Student: Which surface does this nanobody cover on its target, the bacterial large ribosomal subunit protein uL18?

Target: MSQLPTTKTSTKSELRTRRHARVRSRINGTPERPRLAFSKSNRFVSAQLIDDVAGRTLVAAHGRAEKGAKKQVSLSVQAAAVGKEIAQKAKTAGIKTVVFDRAGFSYEGQVKALADAAREGGLAF

Starting nanobody: DVQLVESGGGLVQAGGSLGLSCAASGTDIEYVVMGWYRQAPGKQREMVATSYSDDFKKYADSAKGRFTISRDNAKNTVYLQMNSLKPEDTAVYYCNYRNDNSDDGDENYWGQGTQVTVSS

The predicted pose of the binder on its target:
Amino acid sequence: MSQLPTTKTSTKSELRTRRHARVRSRINGTPERPRLAFSKSNRFVSAQLIDDVAGRTLVAAHGRAEKGAKKQVSLSVQAAAVGKEIAQKAKTAGIKTVVFDRAGFSYEGQVKALADAAREGGLAF
Amino acid sequence: DVQLVESGGGLVQAGGSLGLSCAASGTDIEYVVMGWYRQAPGKQREMVATSYSDDFKKYADSAKGRFTISRDNAKNTVYLQMNSLKPEDTAVYYCNYRNDNSDDGDENYWGQGTQVTVSS
């Protein structure tokens, strides 16, 4: 599973520099309103709530293999399950609102299934 | 291959109820998205209900509170219970099977449809 280890390894204190222009073009999560990030491989869907200020994941949910399936399990089914799980974990962690990160993903059907399930589970975005 | 056979359509009075069934073969529906769509004459096919699992279902606004999608994985069958039917619900109802995966493309199958006619 490819995580979002954004290579924010700059050791220079550039928070107040020209880097702010790039921040404007990207979605930033905070502890109060973390970034809901979607990940997908050929077989699995995952999601994370990320605090970009601290550079860490607050909660995560991962899709699971379905033993005995005749064909590859639907990614939209996994996406809905992951969305439901991420919302439940968010509730336990006291997180009610998120910023949804749609950038970089081409499969809107799966992204929509995850987002819809997360909203039904109580996340606002 | 995957086959979907709808049944349960017919003529019903406004305010009445009707239960549709869709028997699937050639696949296990437990791991896929199943749905009901409808198409009235001269209109585009529209989603009525989608089941991602027993615990997560989506309904069109026109169906909320009146229609219930359910599935019986042991019988490999998905159902649509329609209550408080209105003449506007008159359409051919289609069962849909969808199994999306990686970039190899989606599986998307439709049944032949079953006619529902709601008289006023």

Tutor: Numbering each chain sequentially, without an antibody scheme, it covers the target's loop around Lys71 to Ser74 and the helical surface carrying Ser76, Ala80, Lys84 and Gln110 to Glu120. The binder's CDR1 and CDR3 meet the loop, while CDR2 lies across the helices. All structures here, and all gains, losses and ties, are computed rather than measured.

Student: What does Val33His do in CDR1?

Tutor: The calculation strongly disfavors it. Val33 only brushes the target's Ser74, Ser76 and Val77, and with histidine no reliable pose emerges. A larger, polar ring may not fit there.

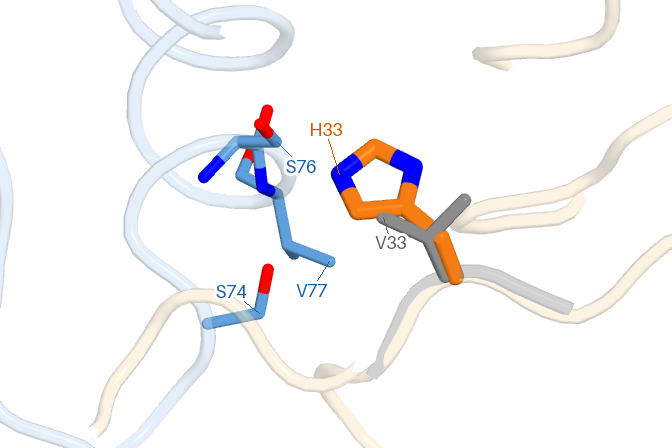
Val33His overlaid on the earlier pose near target Ser74, Ser76 and Val77, with the old side chain gray, the new orange and the target blue. Here and below, any dashes link polar atoms that lie close in one sampled model; the description keeps to bonds found in a majority of the models.

Student: And Arg98Lys, in CDR3?

Tutor: The modelled interface improves, making this the best design so far. Either side chain merely grazes target Ser74, but the binder's Asn101 now packs against Ser74 and Leu75 and hydrogen-bonds to the Arg43 backbone. The benefit seems indirect, perhaps through how CDR3 settles.

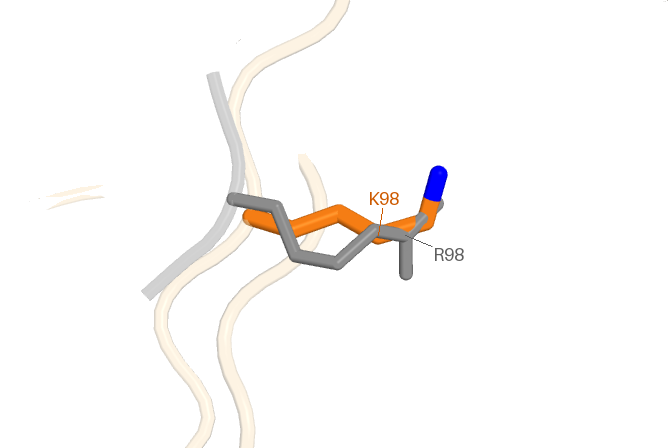
Arg98Lys, with no target residue near enough to draw.

Student: How does Gly26Phe + Asn99Ser fare on that background?

Tutor: It is heavily disfavored, leaving no dependable pose. Previously, Gly26 in CDR1 skimmed target Lys71, and Asn99 in CDR3 rested against Ser74. Added bulk or lost packing could be responsible, and this variant cannot separate them.

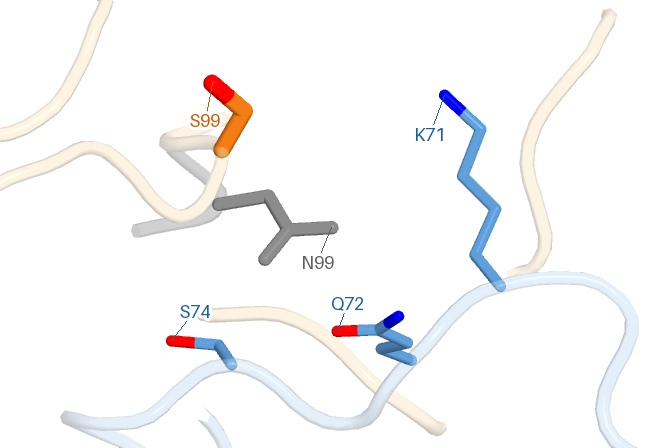
Asn99Ser on the earlier pose, with target Lys71, Gln72 and Ser74.

Student: What about Phe56Val in CDR2?

Tutor: The calculation favors it, and it joins Lys98 in the best design so far. Phenylalanine lay against target Ala80, Asp116, Ala117 and Glu120, whereas valine fits against Ala80, Lys84 and Ala117. The binder's Tyr52 leaves Ser76 to pack against and hydrogen-bond with Asp116, and Val33 settles onto Ser76. A compact hydrophobic group probably suits the alanines while leaving Tyr52 room.

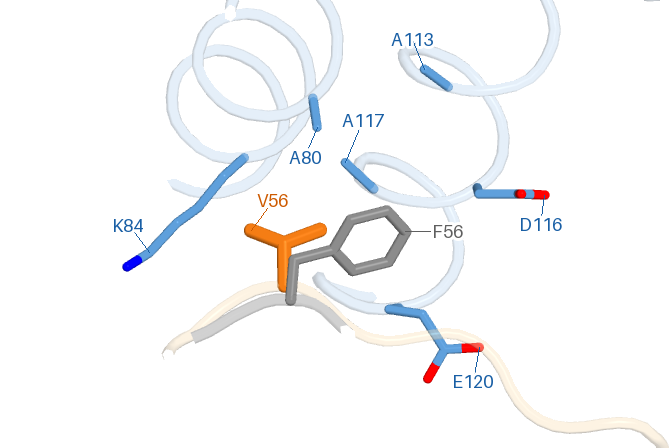
Phe56Val among target Ala80, Lys84, Asp116, Ala117 and Glu120.

Student: What happens with Val56Tyr + Lys58Tyr?

Tutor: The modelled interface deteriorates sharply. Tyr56 trades target Ala117 for Ala81, and Tyr58 extends beyond Asp116 to Ala117 and Glu120. Meanwhile, the binder's Tyr52 stops packing on Asp116, and its Asp55 loses a salt bridge to Lys84. The added contacts apparently cannot replace those lost.

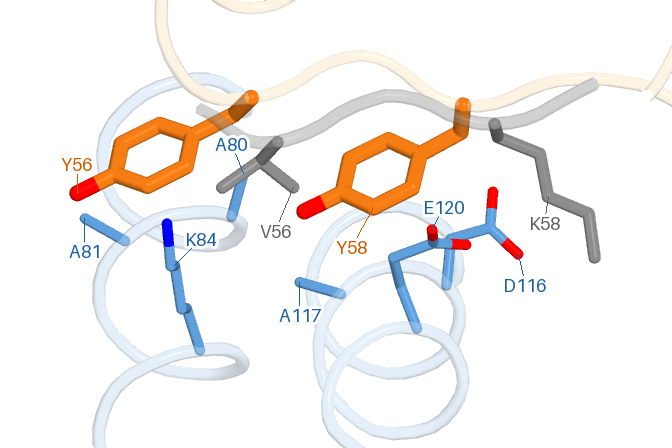
Val56Tyr + Lys58Tyr beside target Ala80, Ala81, Lys84, Asp116, Ala117 and Glu120.

Student: And Asp100Lys in CDR3?

Tutor: It is strongly disfavored, with no credible pose. Asp100 hydrogen-bonds to target Ser74, Ser76 and Gln110, and to the backbone of Leu75 and Ser76. Backbone amides at a helix's start welcome a carboxylate, and a long, positive lysine cannot accept their hydrogen bonds.

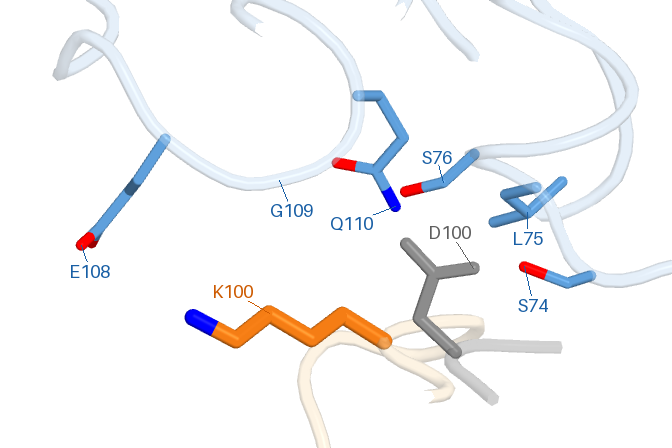
Asp100Lys on the earlier pose, with target Ser74, Leu75, Ser76 and Gln110.

Student: What does Lys58Tyr do alone?

Tutor: The modelled interface is essentially unchanged, so Lys58 stays. Tyrosine keeps the packing on target Asp116 and adds Glu120, while the binder's Asn101 loses its packing on Gln72. This tolerance points toward Tyr56 as the trouble in the earlier pair.

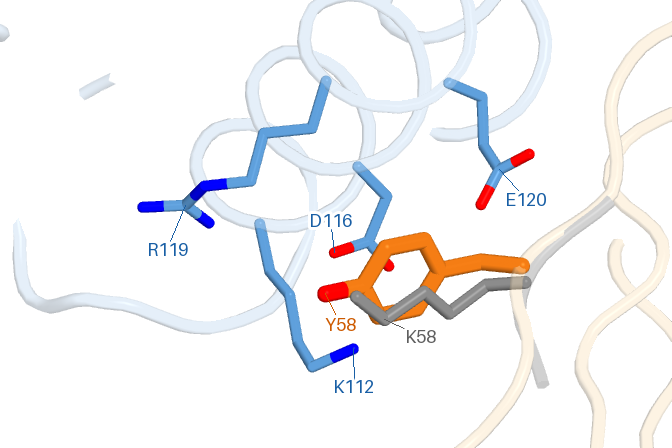
Lys58Tyr near target Lys112, Asp116, Arg119 and Glu120.

Student: How about Val32Trp + Asp103Tyr?

Tutor: That brings a marked deterioration. In CDR1, Trp32 presses on target Ser74, which valine only brushed. In CDR3, Tyr103 packs on Arg16, giving up aspartate's salt bridge to Arg43. The binder's Asp100 also loses hydrogen bonds to Ser74 and the Leu75 backbone. Either edit could be to blame.

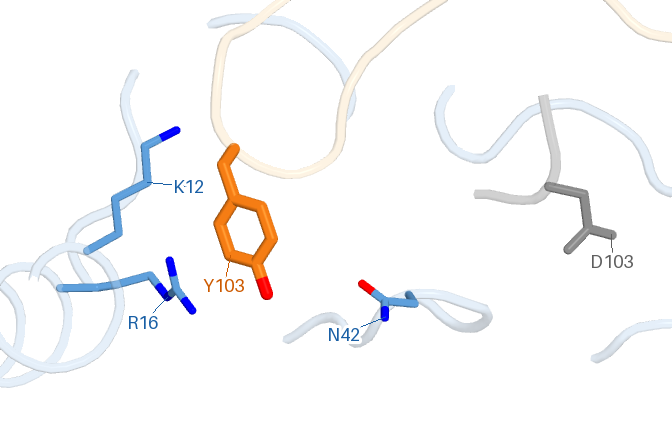
Asp103Tyr near target Lys12, Arg16 and Asn42, with the old binder overlaid on the new pose.

Student: And Asn101Ser + Ser102Ala, both in CDR3?

Tutor: The pair is favored by the calculation, and both enter the best design so far. Ser101 keeps asparagine's packing on target Gln72 but drops its hydrogen bond to that backbone. Ala102 replaces serine's hydrogen bond to the Asn42 backbone with packing on Asn42, and bonds to Gln72 through its own backbone. Smaller side chains may seat the loop better, though neither edit earns separate credit.

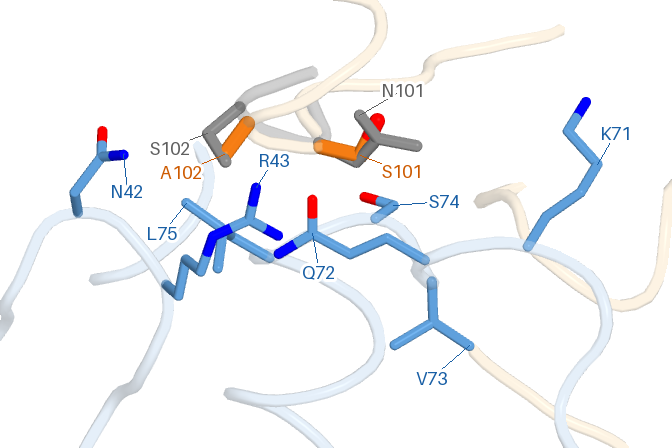
Asn101Ser + Ser102Ala near target Asn42, Arg43 and Lys71 to Leu75.

Student: Back in CDR2, what does Tyr52Ile do?

Tutor: The modelled interface deteriorates substantially. Tyrosine packed against target Ala80, Ala113 and Asp116, hydrogen-bonding to the last. Isoleucine touches Val77 and Ala113, but lacks the reach and the hydroxyl. The binder's Tyr31 gains a hydrogen bond to Glu66, apparently too little compensation.

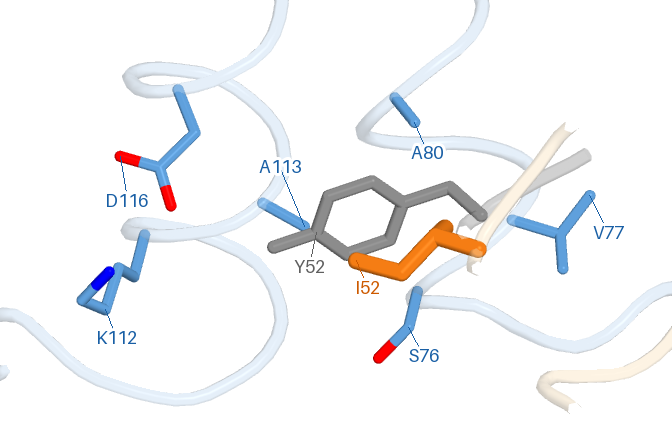
Tyr52Ile among target Val77, Ala80, Ala113 and Asp116.

Student: And Val32Leu in CDR1?

Tutor: The calculation disfavors it by a wide margin. Both residues make only glancing contact with target Ser74 and Val77, so the contacts leave this unexplained.

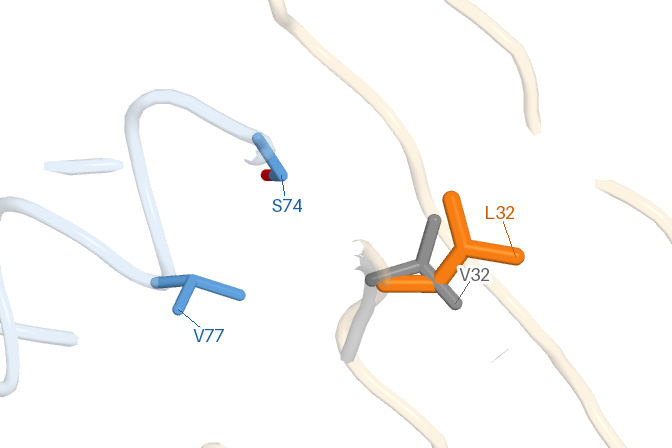
Val32Leu beside target Ser74 and Val77.

Student: What comes of Asp54Glu + Val56Tyr?

Tutor: It is heavily disfavored. Neither acid at binder position 54 contacts the target consistently. Tyr56 keeps valine's partners and adds hydrogen bonds to target Glu120 and the Ala117 backbone. However, the binder's Tyr52 loses Asp116, and Asp55 loses its salt bridge to Lys84.

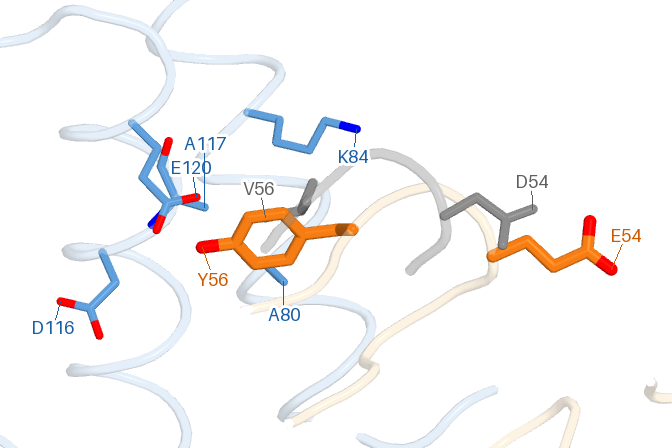
Asp54Glu + Val56Tyr near target Ala80, Lys84, Asp116, Ala117 and Glu120.

Student: And Val56Tyr by itself?

Tutor: The modelled interface deteriorates steeply. The ring gives up target Lys84, reaches Glu120 and hydrogen-bonds to the Ala117 backbone, while Tyr52 and Asp55 suffer the same losses. Tyr56 alone is therefore enough, probably because it displaces these binder neighbors.

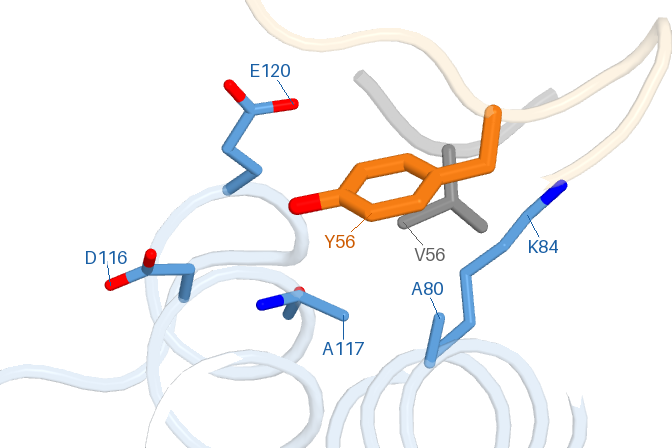
Val56Tyr among target Ala80, Lys84, Asp116, Ala117 and Glu120.

Student: What about Val56Tyr + Lys58Tyr, now with Ser101 and Ala102 present?

Tutor: It remains strongly disfavored. Tyr56 shifts from target Ala117 to Ala81, and Tyr58 packs on Asp116 as lysine did. The binder's Tyr52 leaves Asp116 for Ser76 and Val77, and the Asp55 salt bridge breaks again.

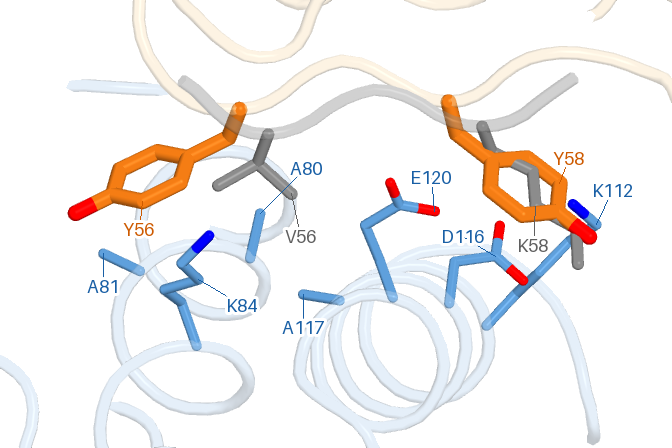
Val56Tyr + Lys58Tyr near target Ala80, Ala81, Lys84, Asp116 and Ala117.

Student: How does Ser53Phe fare in CDR2?

Tutor: The calculation disfavors it severely, and the pose becomes uncertain. Ser53 has no lasting target contact, so lost contacts offer no explanation. The ring might crowd the binder's own loops.

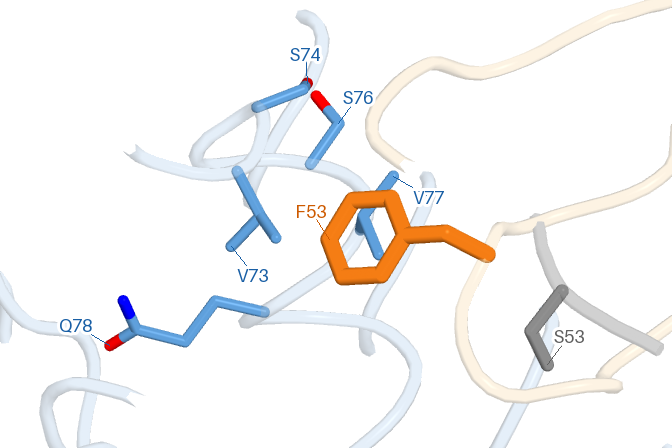
Ser53Phe on the earlier pose, with target Val73, Ser74, Ser76, Val77 and Gln78.

Student: And Asp100Phe?

Tutor: It is strongly disfavored, with no trustworthy pose. Phenylalanine cannot reproduce aspartate's side-chain hydrogen bonds around target Ser74, Leu75, Ser76 and Gln110. As with lysine, losing that small acceptor is the likely cause.

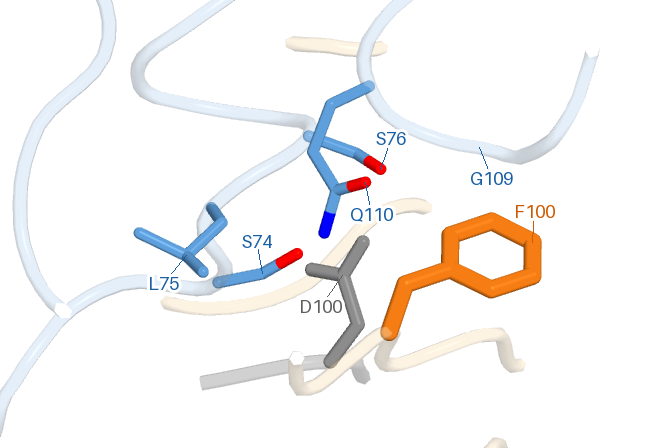
Asp100Phe on the earlier pose, with target Ser74, Leu75, Ser76 and Gln110.

Student: Which design comes out best overall?

Tutor: The one carrying Phe56Val + Arg98Lys + Asn101Ser + Ser102Ala. The calculation favors it greatly over the start and predicts its interface confidently, though real binding is unknown.

Final nanobody: DVQLVESGGGLVQAGGSLGLSCAASGTDIEYVVMGWYRQAPGKQREMVATSYSDDVKKYADSAKGRFTISRDNAKNTVYLQMNSLKPEDTAVYYCNYKNDSADDGDENYWGQGTQVTVSS

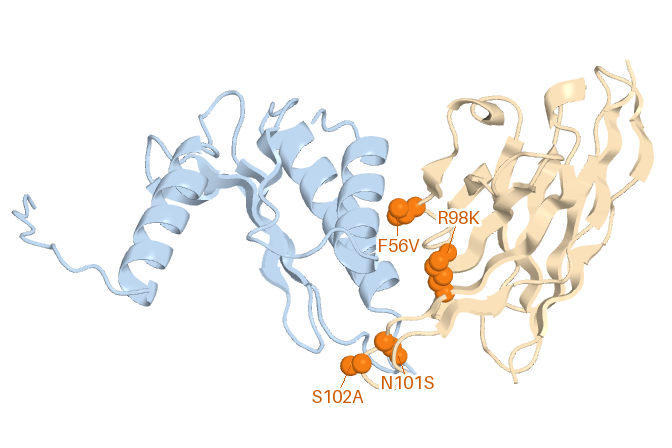
The final complex, with the target pale blue, the binder pale orange and the changed side chains as orange spheres.

Student: So what does this target want from a binder?

Tutor: The predictions favor a short, acidic Asp100 hydrogen-bonding around target Ser74 to Ser76 and Gln110. On the helices, they favor Tyr52's ring and hydroxyl reaching Asp116, a compact hydrophobic Val56 against Ala80 and Ala117, and Asp55 paired with Lys84. Along the loops, they favor small residues at binder positions 101 and 102, supported by Lys98, with Tyr31 against target Lys71 and Val73 and Asp103 paired with Arg43. Binder position 58 accepts lysine or tyrosine. The predictions argue against replacing Asp100 or Tyr52, and against extra bulk at binder positions 32, 33, 53 and 56, even where a larger side chain adds contacts of its own.